What an antibody Fv needs to recognize a Rhizobium PAS domain

A glutamate in a largely hydrophobic loop was the most distinctive residue of the site on this target, a PAS domain-containing protein from Rhizobium. All structures and outcomes here came from computer prediction, and none was checked by experiment.

Target sequence: MTDPAFDTLKRLRFPLLLVSNEGLIVFASDAAQRVLLGIEIVSMPISCFVFDWERIRPVRKEPAIVDAEIFGRDGEYLAVKAVVFQLRSGGRWLSGLAIGNVDEPVQALR

Starting Fv: VH: EVQLVQSGAEVKKPGSSVKVSCKASGGTFRFISDSWVRQAPGQGLEWMGVIYYRGSVTNYAQKFQGRVTITADESTSTAYMELSSLRSEDTAVYYCARKVVGDSGSSYIYWGQGTLVTVSS VL: NFMLTQPHSVSESPGKTVTISCTRSSGSIGSVYVQWYQQRPGSAPTTVIYEYSKRPSGVPDRFSGSIDSSSNSASLTISGLKTEDEADYYCQSSDSSKAALVFGGGTKLTVL

Backbone model:
Amino acid sequence: MTDPAFDTLKRLRFPLLLVSNEGLIVFASDAAQRVLLGIEIVSMPISCFVFDWERIRPVRKEPAIVDAEIFGRDGEYLAVKAVVFQLRSGGRWLSGLAIGNVDEPVQALR
Amino acid sequence: EVQLVQSGAEVKKPGSSVKVSCKASGGTFRFISDSWVRQAPGQGLEWMGVIYYRGSVTNYAQKFQGRVTITADESTSTAYMELSSLRSEDTAVYYCARKVVGDSGSSYIYWGQGTLVTVSS
Amino acid sequence: NFMLTQPHSVSESPGKTVTISCTRSSGSIGSVYVQWYQQRPGSAPTTVIYEYSKRPSGVPDRFSGSIDSSSNSASLTISGLKTEDEADYYCQSSDSSKAALVFGGGTKLTVL
Repeated sequence: MTDPAFDTLKRLRFPLLLVSNEGLIVFASDAAQRVLLGIEIVSMPISCFVFDWERIRPVRKEPAIVDAEIFGRDGEYLAVKAVVFQLRSGGRWLSGLAIGNVDEPVQALR
Repeated sequence: EVQLVQSGAEVKKPGSSVKVSCKASGGTFRFISDSWVRQAPGQGLEWMGVIYYRGSVTNYAQKFQGRVTITADESTSTAYMELSSLRSEDTAVYYCARKVVGDSGSSYIYWGQGTLVTVSS
Repeated sequence: NFMLTQPHSVSESPGKTVTISCTRSSGSIGSVYVQWYQQRPGSAPTTVIYEYSKRPSGVPDRFSGSIDSSSNSASLTISGLKTEDEADYYCQSSDSSKAALVFGGGTKLTVL
């Protein structure tokens, strides 16, 4: 799903993902791509990057802070805080994932 | 530089199955995915499905759902595609197309040499 | 769901420049990277352009790729055409809603 509004969001300085009900990444900010793989990750399954996505995916409209386990760019394990939320776009509900403090994996662990 | 070598050509009868392998050699690389793409005689490229190495996640084209199984063994750098209930329309060259991450974080697809599968009665 | 439309064939003389278009039917061409593959008769495809405009090692710089948001298309440009460039060329992108590769129908390049 591509929407002109998402072109603006792509330049955000924090890692942001939007995920379809099928578990596919439909949007990734430049920061998310940089810290997770270093290449374009749109169309890839979220389960490639987030351990046990079904456990943490949002079940309410209200944003929630969760503990997430992610696989970083170099294959490193990262335990991070994330915000999960729901967003409606293009007539569909999407799951949002904003990953905190992953600009440096060492910083995320301190 | 990655080199992908596929298993040899096969002749099959309708209703049978075929399993094609695709092994990588020529260095150590981080593999992202292996897609299988076929090309019927005189036709274009048709995507069949993919396996992602992280988490061993698969996704198949609707046309092949229920007939195709894609697996991978990362320890041997080998991916497999199995197609069951073969029909004459399945006669094609089958390619593995593997996405690999290079040193700069850029990635692109390498192709195997292709495997001709002929389905005839 | 979207389609990538390419011209069926193009031709041009050695030394000249050719451009092959790849038009996306719905959604933005800029939303997911476009790759280009060269397939010589009897051979497997090989990547000549990835991520819109980047060349793999060993691909001559006379191959270039670009996108144009106003026409919603990607283009492969081959300058200084050589007879060895005669091949089929495919563009490819991905459908983010289905984790599927989407190929153009292919363009046969003839070098006269």

Numbering runs sequentially along each chain, and binder residues are marked VH or VL. Initially, VL Tyr33 lay against that glutamate, target Glu40. VH Tyr52 covered target Met44, Pro45 and Cys48, while VH Arg54 reached toward target Phe49 and Phe71. Each variant was built on the baseline, meaning the best design up to that point.

1. VL G30R+V32L+S94T+S96P ranked better than the start and became the baseline. VL Leu32 rested against target Glu40 and Val42, which valine had only grazed. VL Pro96 gave up a backbone hydrogen bond to target Ser43 but kept touching it and added Val42. VL Arg30 had no consistent partner, and VL Thr94 remained marginal. Fuller hydrophobic coverage of the loop may have helped, though no replacement was tested alone.

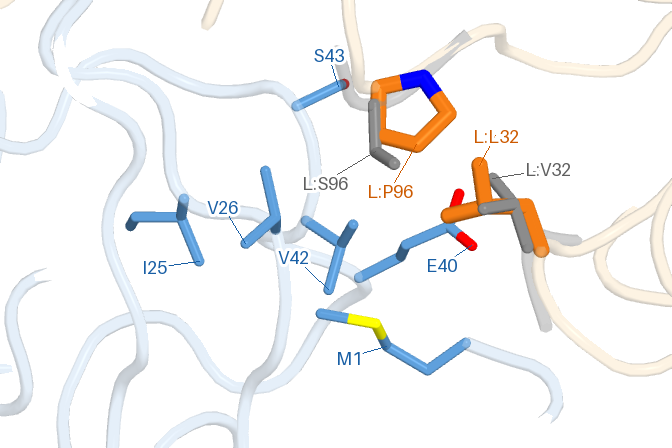
VL S96P and V32L are shown near target Glu40, Val42 and Ser43, with old side chains gray, new ones orange and target residues blue. Only one of the repeated predictions is pictured each time, with dashes for its possible hydrogen bonds; a bond that most other predictions lack is treated as absent in the text.

2. VL S97A scored about level with the baseline and was not kept. Serine and alanine both just brushed target Leu24, so the hydroxyl probably contributed little.

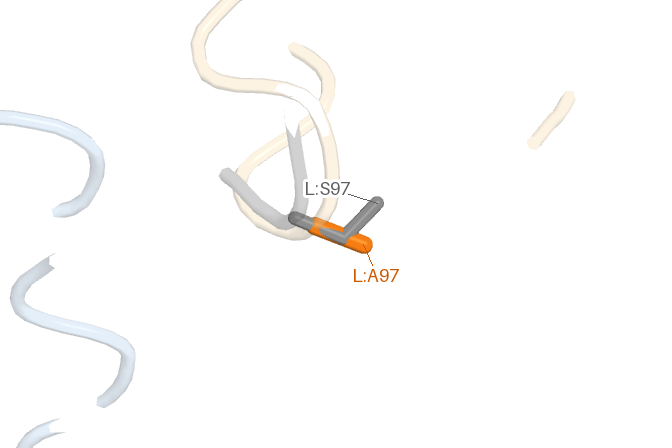
VL S97A is shown, with no target residue near enough to draw.

3. VH R54I+S56G+K99L with VL T94S ranked far worse and was dropped. VH Arg54 had lain against target Cys48 and Phe71, while the other three positions made little or no contact. The variant could not be placed reliably on the target. Swapping a long, charged side chain for short, branched isoleucine is a plausible cause, but the other replacements may share the blame.

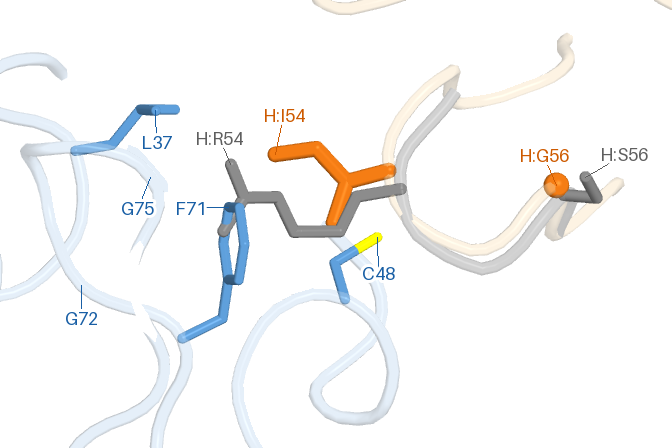
VH R54I and S56G appear with target Leu37, Cys48, Phe71 and Gly72.

4. VL Y33W left predicted binding about unchanged, so tyrosine stayed. Tryptophan still leaned on target Glu40 but lost the backbone hydrogen bond to it, while VL Pro96 picked up target Val26. The loss and gain may have cancelled out.

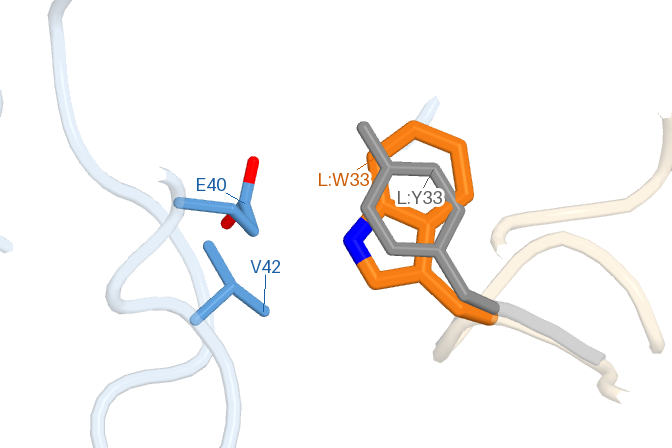
VL Y33W is shown beside target Glu40 and Val42, with the old binder superimposed on the new pose.

5. VH R30F with VL G27H+S28H+S97P scored far below the baseline and was discarded. VH Arg30 had hydrogen-bonded to the backbone of target Leu37 and Arg73, which a phenylalanine side chain cannot do. The VL positions had only skimmed target Thr2 or Leu24. With four replacements and no trustworthy model of the complex, those bonds remain just one possible explanation.

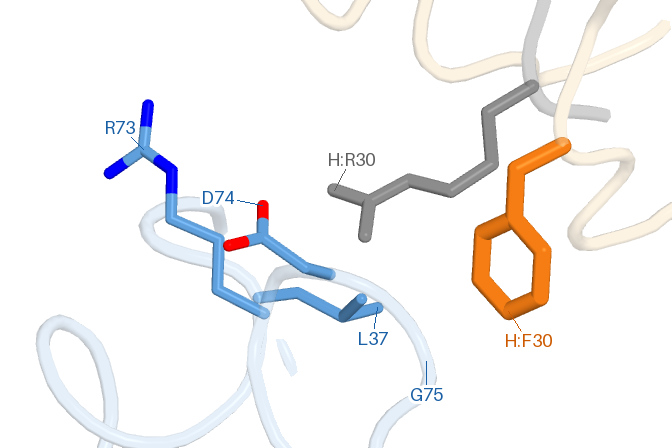
VH R30F appears with target Leu37, Arg73, Asp74 and Gly75.

6. VH K99R was predicted to strengthen binding and was carried forward. Lysine had hardly reached target Ile39 and Glu40, whereas arginine formed a hydrogen bond to the Glu40 backbone. Both are positive, so the gain probably came from arginine's longer reach and additional hydrogen bond donors.

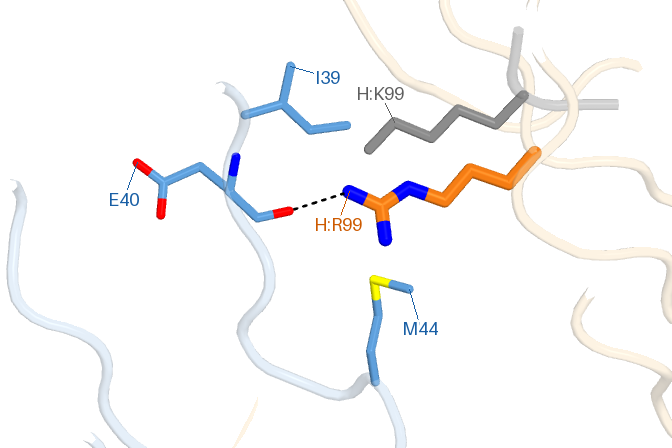
VH K99R is shown with target Ile39, Glu40 and Met44.

7. VH Y52V with VL E51V was far less likely to bind, by the model, and the baseline stood. VH Tyr52 had spread its ring over target Met44, Pro45 and Cys48, and VL Glu51 had pressed against target Glu40 despite their matching charges. No dependable binding arrangement emerged. Any relief of repulsion may have been outweighed by losing the aromatic cover, although the two effects were not separated.

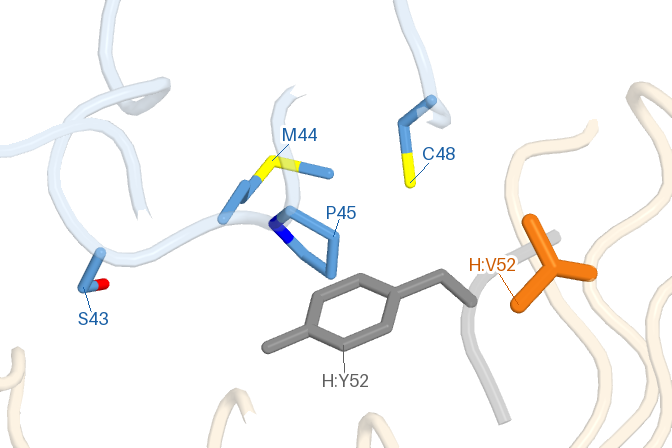
VH Y52V appears with target Ser43, Met44, Pro45 and Cys48.

8. VL L101W scored above the baseline and replaced it. Neither side chain made lasting contact with the target. Elsewhere, the VL Pro96 backbone gained a hydrogen bond to target Ser20, and VH Ile32 lost contact with target Leu37. These contacts do not clearly explain the gain, which may reflect an indirect shift of the binder's loops.

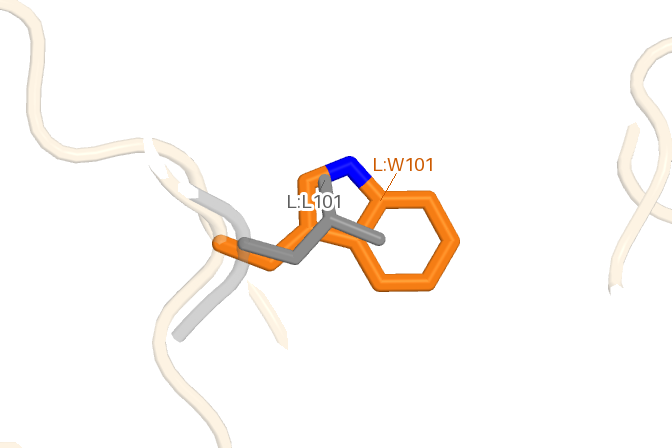
VL L101W is shown, with no target residue within drawing distance.

9. VH R99Y with VL S31R ranked far worse and was set aside. VH Arg99 had bonded to the backbone of target Glu40, and VL Ser31 had shared a backbone-to-backbone hydrogen bond with target Met1. The new complex was too uncertain to interpret. Variant 6 makes the loss of VH Arg99 a reasonable suspect, without clearing the VL replacement.

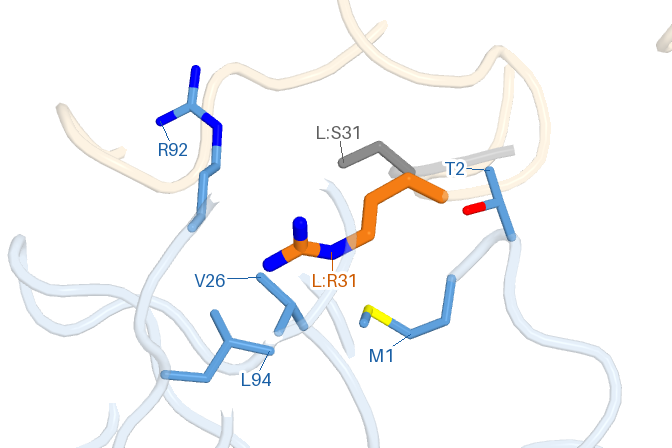
VL S31R is overlaid on the earlier pose, near target Met1, Thr2, Val26 and Arg92.

10. VL R30G+S97D was more likely to bind, by the model, and both replacements were kept. VL Arg30 had by now acquired hydrogen bonds to target Met1 and Thr2, which the return to glycine gave up. VL Ser97 had only grazed target Glu22, but aspartate formed a salt bridge with target Arg92. VL Tyr33 also gained contact with target Val42. The new charge pair seems the likeliest contributor, though it was not isolated.

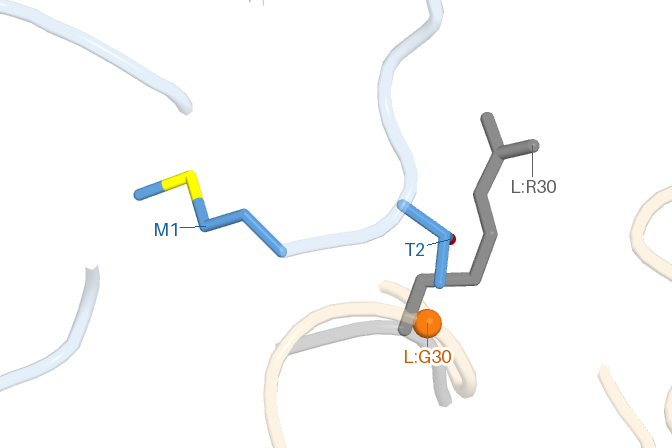
VL R30G appears beside target Met1 and Thr2.

11. VL L32V+P96S was predicted to weaken binding and was not retained. VL Leu32 had lightly touched target Ile25, Val26, Val42 and Ser43, while valine reached only Ser43. VL Ser96 kept the backbone bond to target Ser20, traded Val26 for Leu24 and hydrogen-bonded to Arg92. VL Thr94 settled against target Ser43, but VL Tyr33 lost target Val42. Thinner coverage around that valine could account for the decline.

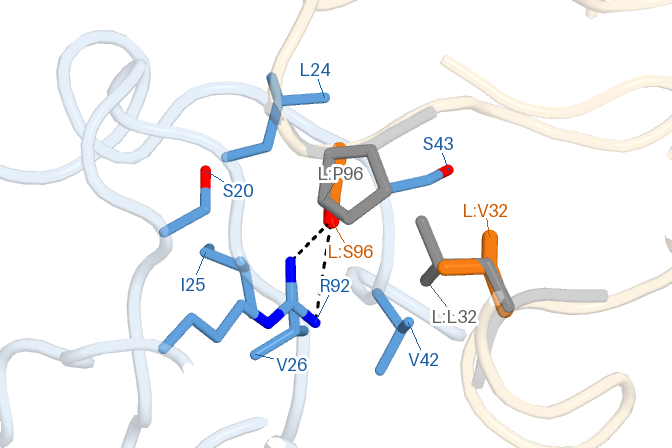
VL P96S and L32V are shown with target Ser20, Leu24, Val26, Val42, Ser43 and Arg92.

12. VL P96S alone ranked about the same, and proline remained. Serine preserved the backbone bond to target Ser20 while losing contact with Val26. This suggests that the decline in variant 11 came from shortening VL Leu32, at least when VL Ser96 was present.

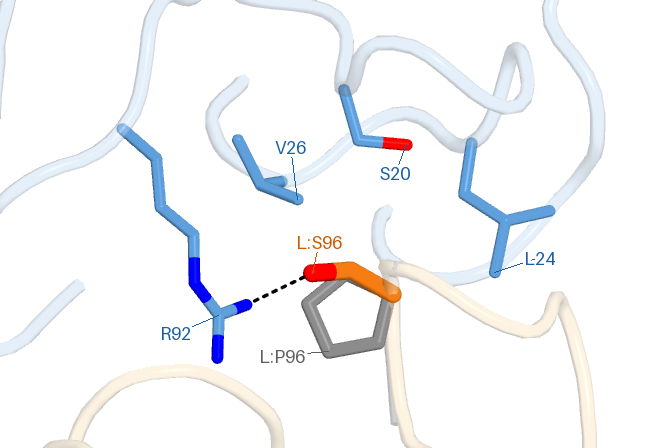
VL P96S appears with target Ser20, Leu24, Val26 and Arg92.

13. VH S107R scored far below the baseline and was rejected. Serine had scarcely met target Ile39, whereas arginine lay against both Ile39 and Glu40. However, VH Arg99 lost its bond to the target Glu40 backbone, VH Val57 lost target Ser47, and VL Glu51 no longer sat close to Glu40. The bulky newcomer probably displaced a more useful interaction.

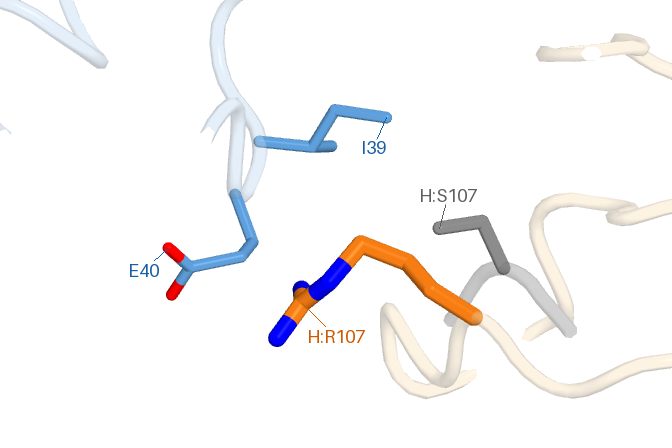
VH S107R is shown beside target Ile39 and Glu40.

14. VH R54K made no clear difference to the ranking, so arginine stayed. Arginine had hydrogen-bonded to the backbone of target Leu36, Cys48, Phe71 and Gly72. Lysine kept only the Gly72 bond and lost contact with Leu37, yet still lay along Cys48, Phe49 and Phe71. A long aliphatic stem with a positive tip may therefore matter more than the full set of bonds.

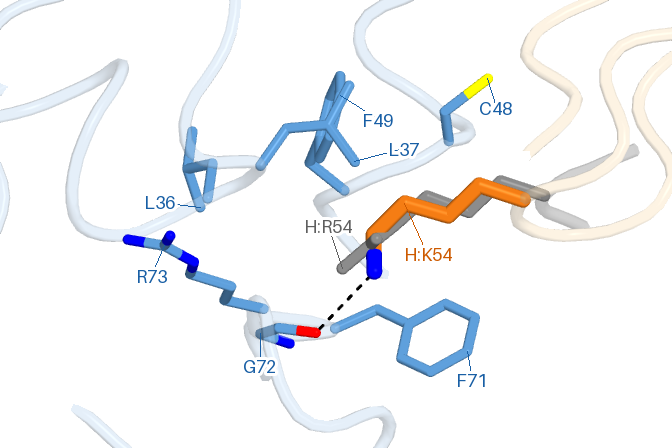
VH R54K appears with target Leu36, Leu37, Cys48, Phe49, Phe71 and Gly72.

The best design was variant 10, which ranked far better than the start and had a confidently predicted interface. It carried VH K99R and VL V32L+S94T+S96P+S97D+L101W.

Final Fv: VH: EVQLVQSGAEVKKPGSSVKVSCKASGGTFRFISDSWVRQAPGQGLEWMGVIYYRGSVTNYAQKFQGRVTITADESTSTAYMELSSLRSEDTAVYYCARRVVGDSGSSYIYWGQGTLVTVSS VL: NFMLTQPHSVSESPGKTVTISCTRSSGSIGSLYVQWYQQRPGSAPTTVIYEYSKRPSGVPDRFSGSIDSSSNSASLTISGLKTEDEADYYCQSTDPDKAAWVFGGGTKLTVL

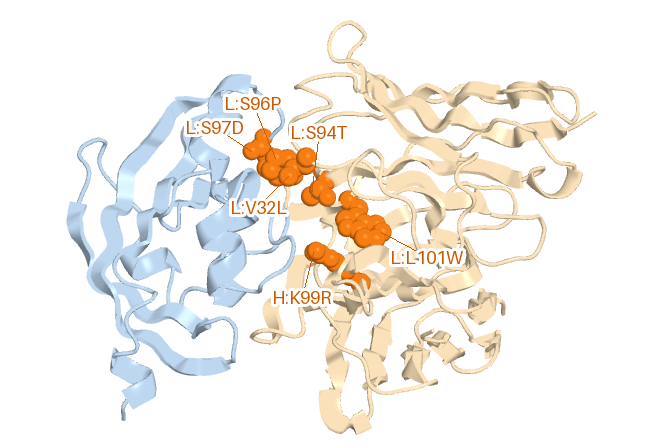
The final complex is shown with the target pale blue, the binder pale orange and side chains that differ from the start as orange spheres.

On VH, the predictions favored an aromatic Tyr52 over target Met44, Pro45 and Cys48, a long positive residue at position 54 beside target Phe49 and Phe71, and Arg99 reaching the backbone of target Glu40. On VL, they favored leucine at 32, an aromatic ring at 33 against target Glu40, tryptophan at 101 away from the contact surface, and probably aspartate at 97 opposite target Arg92. VL position 96 accepted proline or serine.

The clearest thing to avoid was arginine in place of the small VH Ser107. Replacing VH Arg30, Tyr52, Arg54 or Arg99 with chemically dissimilar residues also looked risky, although that evidence came only from variants with several replacements at once.